Interviewer: The target is a RusA family crossover junction endodeoxyribonuclease from Corynebacterium: MTTFFIPGHPRPQGSKRHVGNGRMIESSKHLKPWRDKCIQVMRLQNKREPINAPVKVTAEFVMPRPKRIVNPYPYQGDLDKLQRCMGDAMEQAGVLTNDSRIVRWIADKRYAHPDEQPGAHIHITQIVA

The starting minibinder is: NEQREMYKARIKEIEEVLSSPKALKKFAKENKKYKLFGSMGKGKLTKEDKAFFRETVAALKKLV

Structure prediction before any mutation:
């Protein structure tokens, strides 16, 4: 069992667009800096060997609070794409041997409270048969 | 709780890496294969790496 907090603005992974001549790129310039931060924060903190067993990941994505709340929840940044970024980052940081070890997700996204720092709260539990 | 104690231990470890050449050398050896931090392979942290470590510590301190 381990836990992480990655401060920042969570960004979605897997949104592609064509730029001509058959090329495809990530549609957001913000993804790579966020993904790199996830990897670096987890590498800075992780003392364990990569987990090579089934895990549950609980993720709470805390989005920056706007000055005026129009919708009660943050709609921008698809939840499944936030999870995709985090899974890739856990693999690259050596927290998991492969993100295919994630057999259960419990994931939410919400706005930060007024004095709360935005980021991702991650909790990883090995599943016991 | 276990989460708070994990974060407290990580804060202590990161602060030791920032202040002790011996702790930095150990951290660099343990993380050599990942090559994720500036000039860590050269035995020191860049100004940017230090700022990143301090920002991480500040974020964790808000949770303990």
């Amino acid at each position: 069992m381990t836990t992480f907090f990655i401060p920042g603005h969570p960004r979605p992974q897997g949104s592609k667009r064509h730029v001509g001549n058959g090329r495809m790129i990530e549609s957001s310039k913000h993804l790579k800096p966020w993904r790199d931060k996830c990897i670096q924060v987890m590498r800075l903190q992780n003392k364990r060997e990569p987990i090579n067993a089934p895990v549950k990941v609980t993720a709470e994505f805390v989005m920056p609070r706007p000055k005026r709340i129009v919708n009660p929840y943050p709609y921008q940044g698809d939840l499944d794409k936030l999870q995709r970024c985090m899974g890739d980052a856990m693999e690259q940081a050596g927290v998991l041997t492969n993100d295919s070890r994630i057999v259960r997700w419990i994931a939410d996204k919400r706005y930060a409270h007024p004095d709360e720092q935005p980021g991702a709260h991650i909790h990883i539990t090995q599943i016991v048969a | 709780n276990e989460q708070r104690e994990m974060y407290k231990a990580r804060i202590k470890e990161i602060e030791e890496v920032l202040s002790s050449p011996k702790a930095l050398k150990k951290f660099a050896k343990e993380n050599k294969k990942y090559k994720l931090f500036g000039s860590m392979g050269k035995g020191k942290l860049t100004k940017e790496d230090k700022a990143f470590f301090r920002e991480t510590v500040a974020a964790l301190k808000k949770l303990v």

Designer: All structures and binding outcomes here are computed, not measured.

Interviewer: Take L36F+F37Y, in binder helix 3. L36 contacts target I39, Q40 and R43, and F37 the latter two.

Designer: Predicted affinity is lower, so the starting design stays. F36 keeps I39 and R43 but loses the backbone hydrogen bond to Q40, while Y37 only grazes target Q92. Losing hold of Q40 may be the cost.

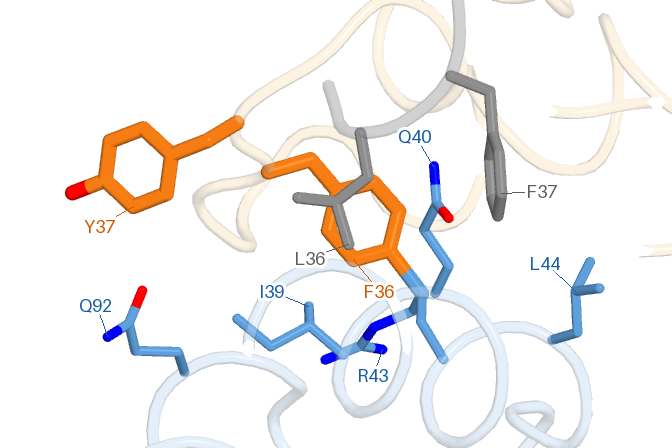
L36F+F37Y near target I39, Q40 and R43, with old side chains gray, new ones orange and target residues blue. The close-ups each come from a single predicted structure, whose polar contacts are dashed; the text follows the consensus of the predictions, so the two can differ.

Interviewer: What about R10A+T56E+A59E? In helix 1, R10 hydrogen-bonds to target T3 and Q45. In helix 4, T56 meets target L44, and A59 meets F5 and P7.

Designer: The calculation strongly disfavors it and finds no reliable binding arrangement. Alanine cannot make arginine's side-chain bonds, and the glutamates probably put charge against nonpolar surface.

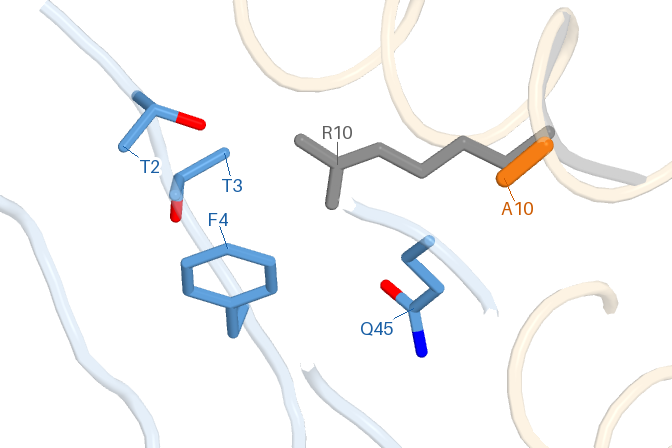
R10A with target T3, F4 and Q45.

Interviewer: L36A+L60A trims the leucine against target I39, Q40 and R43, and a helix 4 leucine against Q45.

Designer: Predicted affinity falls sharply, and the placement is uncertain. Two alanines likely leave gaps in the packing.

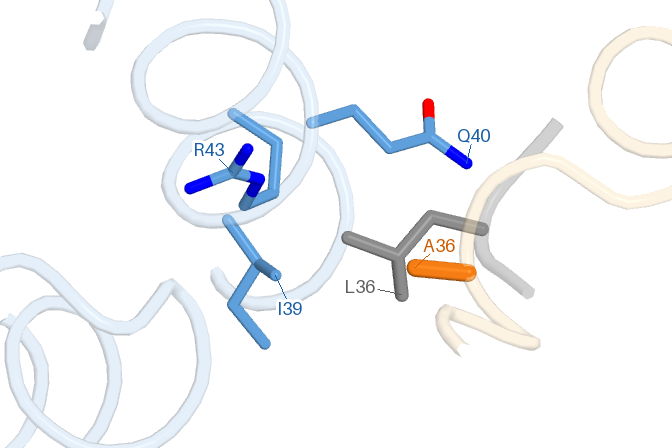
L36A with target I39, Q40 and R43.

Interviewer: And E2F+F53R? E2, in helix 1, touches target M1, and F53, in helix 4, rests on target L44.

Designer: It is heavily disfavored, with no trustworthy model of the complex. A charged arginine may be a poor partner for leucine, though E2F could contribute.

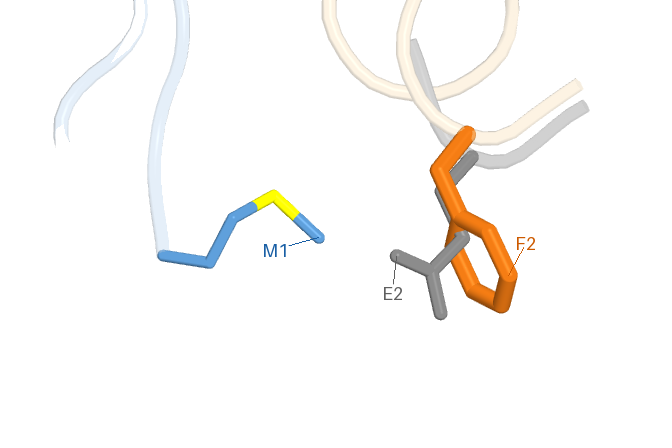
E2F beside target M1.

Interviewer: In Y34F+T56N, the loop residue Y34 starts against target R43, and T56 against L44.

Designer: The calculation favors this candidate, making it the best design so far. F34 still lies against R43. N56 keeps L44 and adds a hydrogen bond to target Q45, which may outweigh losses such as binder N31's bond to R43. Neither swap is tested alone.

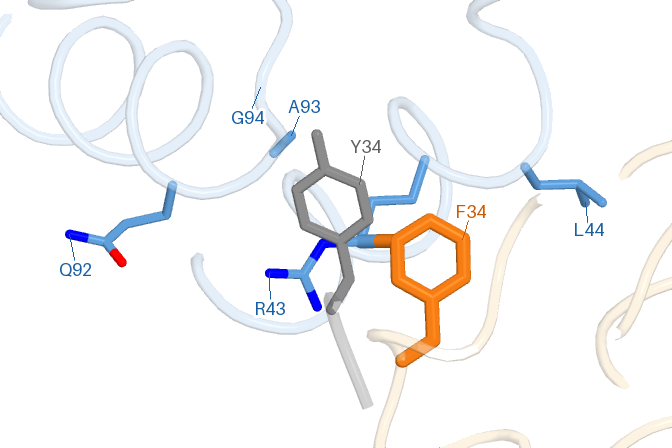
Y34F near target R43, L44 and A93.

Interviewer: From there, F27I+N56D changes that asparagine and a helix 2 ring touching target L44.

Designer: Predicted affinity is much lower, without a dependable pose. Aspartate lacks asparagine's hydrogen-bond donor and brings charge near L44, while isoleucine may not fill the ring's space.

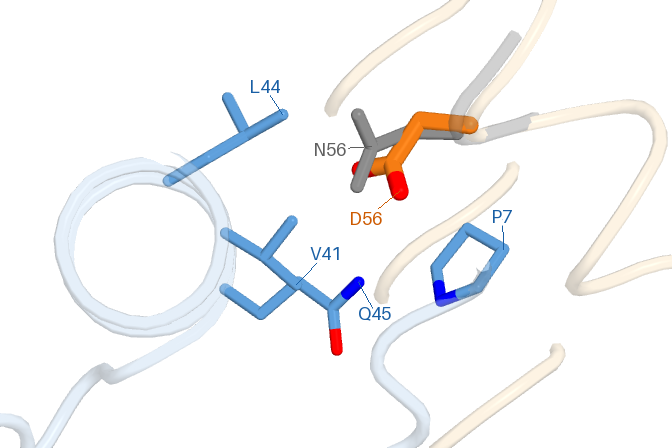
N56D with target V41, L44 and Q45.

Interviewer: Consider L36F+F37Y+G38A. In the best design so far, L36 touches target Q40, while F37 and G38 make no consistent contact.

Designer: Predicted affinity rises, and all three swaps carry forward. F36 and A38 have no lasting contact and Y37 only brushes Q40 and L44, but the binder's loop residue K33 now lies against target L44 and hydrogen-bonds to its backbone. Alanine may steady helix 3. Still, the background has also changed since L36F+F37Y was disfavored, so G38A cannot take sole credit.

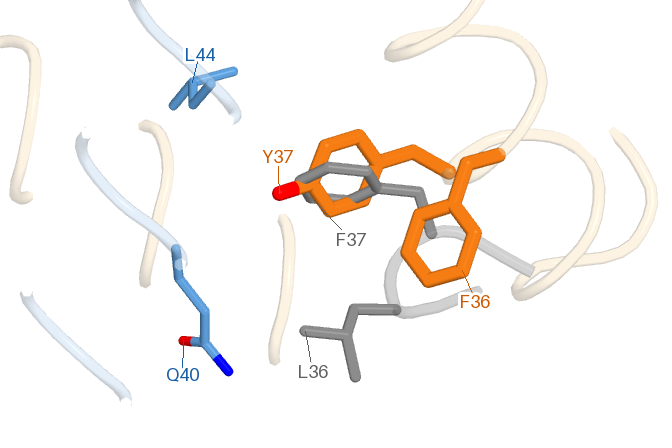
F37Y and L36F with target Q40 and L44.

Interviewer: How does I14V+F34L+L63M fare? I14, in helix 1, and F34 both touch target L44 here. L63, in helix 4, touches target F5 and H121.

Designer: It is strongly disfavored, and no convincing complex emerges. All three stay hydrophobic, so size and shape probably matter too.

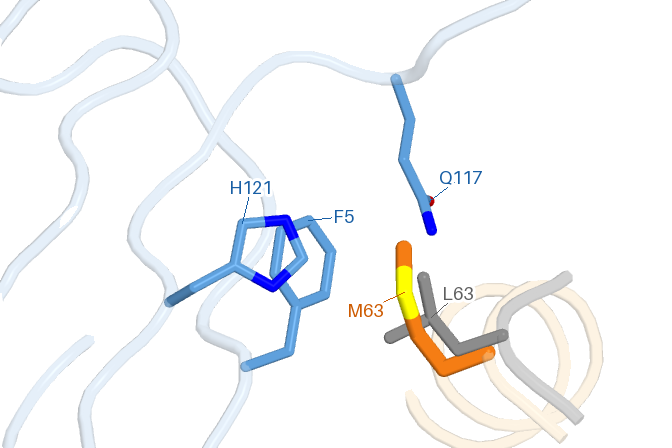
L63M with target F5, Q117 and H121.

Interviewer: In A9G+F53I, helix 1's A9 just skims target K47, while F53 sits on L44.

Designer: Predicted affinity drops a long way. G9 makes no regular contact and I53 still reaches L44, but binder K33 and F52 both lose L44, with K33 pairing with target E49 instead. The smaller residue may disturb that cluster, and glycine may loosen the helix.

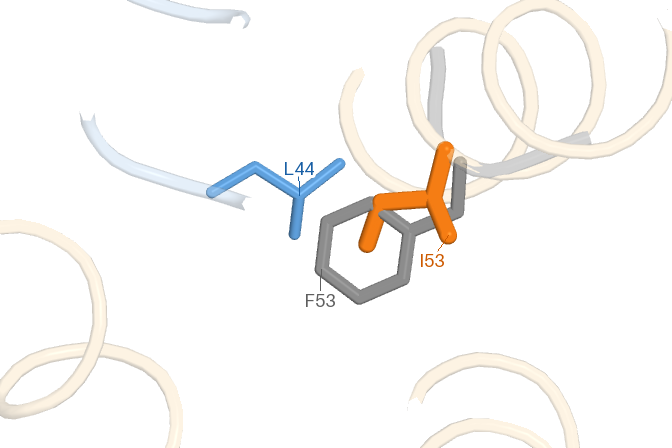
F53I beside target L44.

Interviewer: What of F52W+A59Q, both in helix 4? F52 covers target Q40, V41 and L44. A59 lies against F5 and P7, its backbone bonded to target Q117.

Designer: The calculation disfavors it by a wide margin and cannot place it reliably. Both replacements are larger, so crowding is plausible.

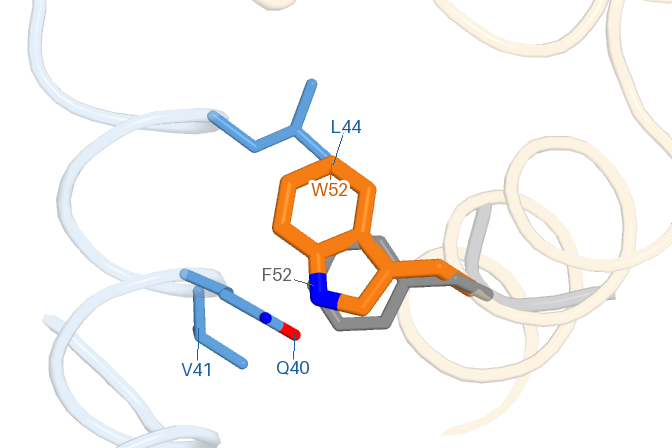
F52W with target Q40, V41 and L44.

Interviewer: E2K+L60I reverses the charge beside target M1 and reshapes the leucine on Q45.

Designer: Predicted affinity is far lower, with the pose in doubt. Isoleucine branches nearer the backbone and may fit less well, but the charge reversal could also be responsible.

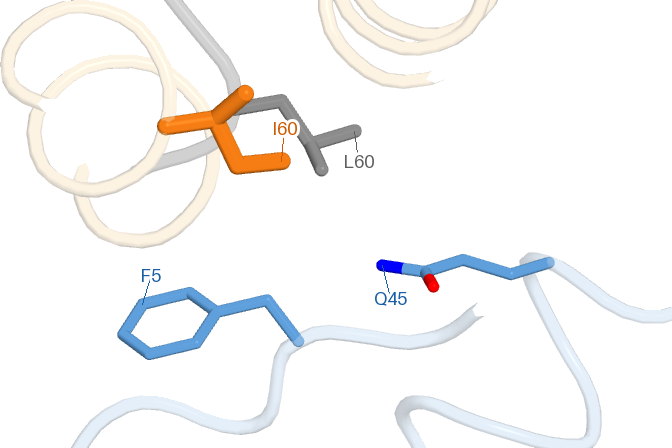
L60I with target F5 and Q45.

Interviewer: Now E2G+Y7R+A9V, all in helix 1. E2 touches target M1 and A9 grazes K47. Y7 lies against target T3 and F4, hydrogen-bonding to T3 and the backbone of F4 and F5.

Designer: This is heavily disfavored and yields no credible arrangement. Arginine may not reproduce the ring's fit along that strand, and glycine and valine both suit helices poorly.

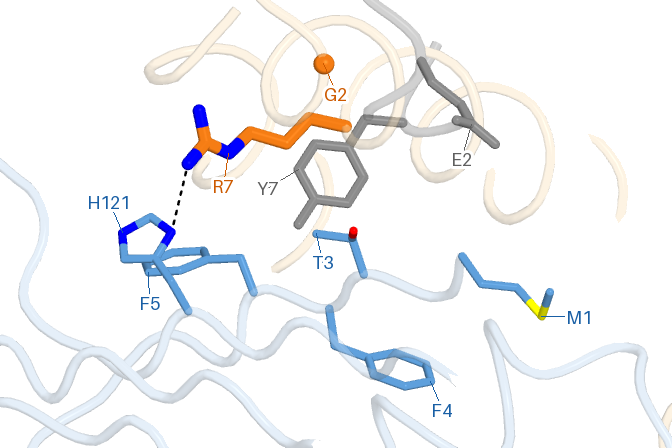
Y7R and E2G with target M1, T3, F4 and F5.

Interviewer: And R10Q+K33A+F52V? R10 bonds to target T3 and Q45, K33 to the L44 backbone, and F52 covers Q40, V41 and L44.

Designer: A large loss in predicted affinity follows, with no settled pose. Shortening all three likely sacrifices both hydrogen bonds and packing.

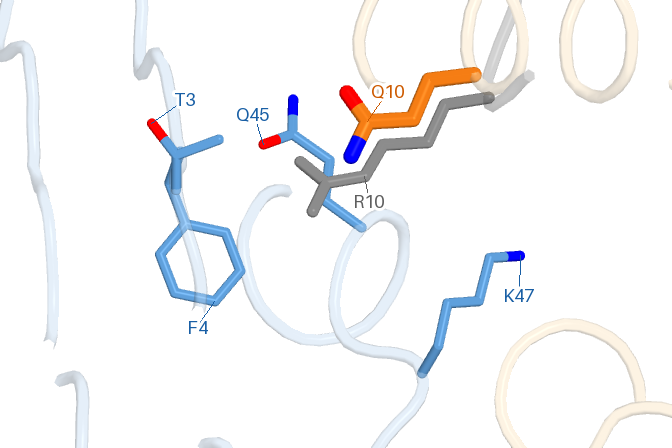
R10Q with target T3, Q45 and K47.

Interviewer: E2M+R10S+L60Y alters the contact with target M1, the arginine linking T3 and Q45, and the leucine on Q45.

Designer: The calculation strongly disfavors it. M2 hardly reaches M1, and S10 bonds to Q45 but not T3. Y60 meets Q45 and adds a bond to the target F5 backbone, yet binder Q3 loses its bond to T3 and Y7 loses F4. Helix 1's weakened hold on the strand may outweigh the gain.

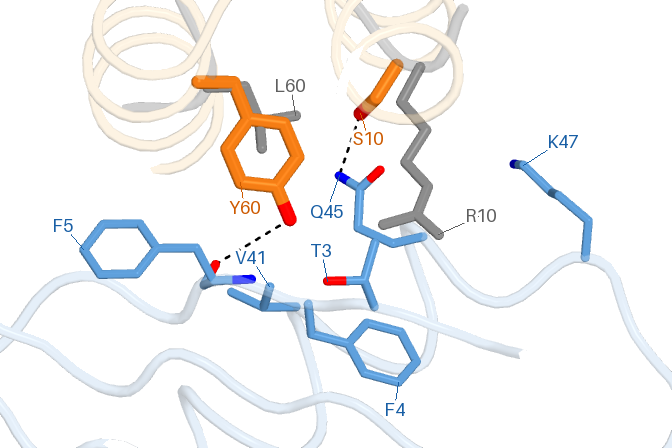
R10S and L60Y with target T3, F5 and Q45.

Interviewer: Take Y7H+K35P. Y7 runs along target T3, F4 and F5, while K35, in helix 3, has no persistent target contact.

Designer: Predicted affinity is higher, so this becomes the best design so far. The binder shifts: H7 lies against T3 and bonds to its backbone, while binder Q3 and M6 pick up target R48. P35 stays off the target but may stiffen the start of its helix. Either swap could drive the gain.

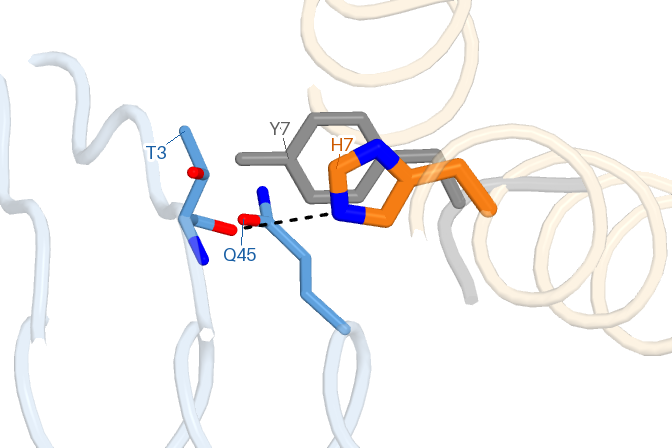
Y7H with target T3 and Q45.

Interviewer: On that design, F52L+A59N changes the ring over target Q40, V41 and L44, and the alanine against F5.

Designer: It is disfavored by a large margin, and its placement is unreliable. Leucine probably covers less of the patch, and asparagine may be too large or polar beside F5.

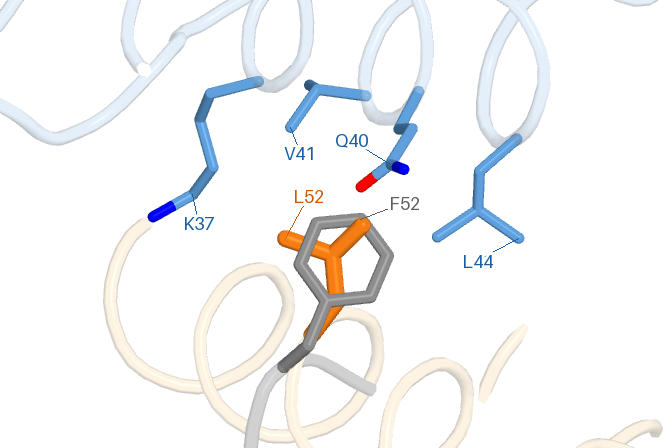
F52L with target Q40, V41 and L44.

Interviewer: E30Y+F52Y adds a hydroxyl to that same ring and replaces a helix 2 glutamate that lightly touches target K47.

Designer: Predicted affinity is much lower, with no firm pose. The hydroxyl may lack room or a partner, and E30Y removes a negative charge near a lysine.

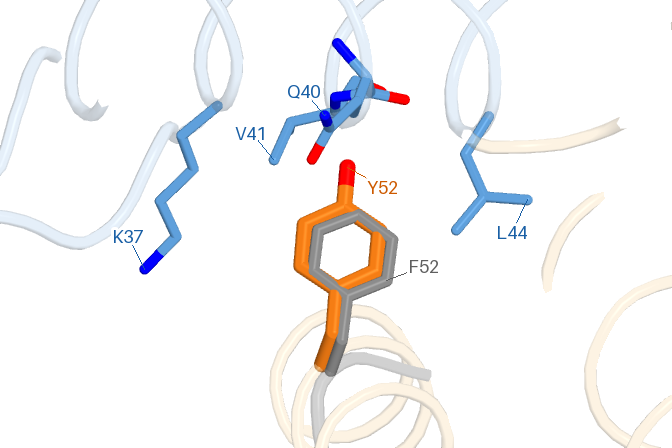
F52Y with target K37, Q40, V41 and L44.

Interviewer: What about I14R+F52I? Both old residues touch target L44, and F52 also meets Q40 and V41.

Designer: The calculation strongly disfavors it and offers no dependable complex. Putting a charge near L44 while removing a ring likely disrupts the hydrophobic cluster.

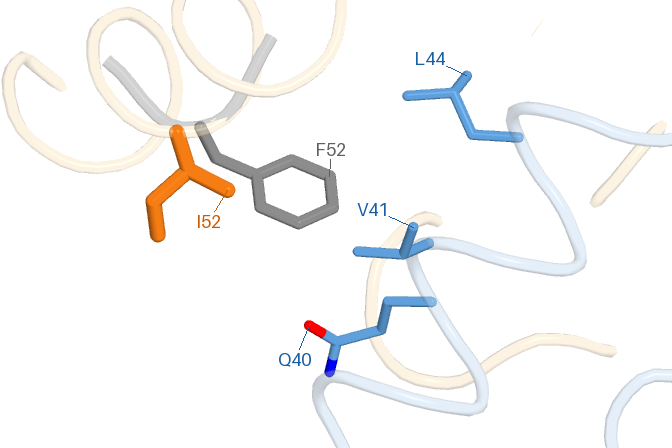
F52I with target Q40, V41 and L44.

Interviewer: Which design is best overall?

Designer: The one carrying Y7H+Y34F+K35P+L36F+F37Y+G38A+T56N. Its modelled interface is confident, and its predicted affinity is far above the start's: NEQREMHKARIKEIEEVLSSPKALKKFAKENKKFPFYASMGKGKLTKEDKAFFRENVAALKKLV

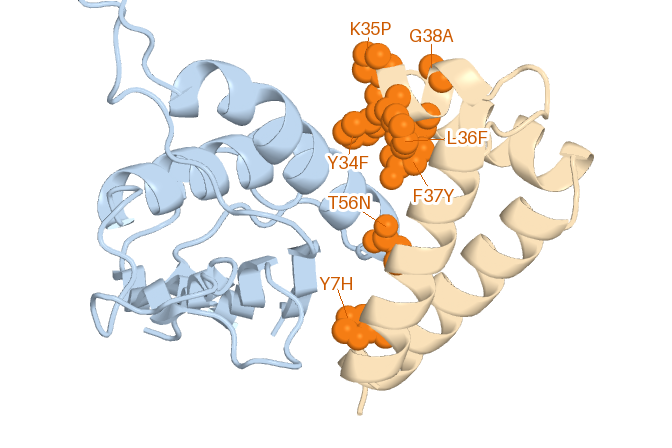
The final complex, with the target pale blue, the binder pale orange and side chains that differ from the start as orange spheres.

Interviewer: What does this target want from a binder?

Designer: The predictions favor a hydrophobic cluster around target L44, made by binder I14, F27, F52 and F53, with neutral N56 alongside to hydrogen-bond to target Q45. Binder R10 and L60 also press against Q45. Aromatic rings at binder positions 34, 36 and 37 cover the target helix around I39, Q40 and R43. Along the target's T3 to F5 strand, the favored partners are H7 as a backbone hydrogen bonder, a small A59 and a nonpolar L63. At the rim, binder E13 and E55 form salt bridges with target K47 and K37.

The predictions argue against new charges beside L44, shortening R10, enlarging A59, and replacing F52, F53 or L60, even with similar residues. Every candidate combines swaps, so these preferences for single positions remain inferences.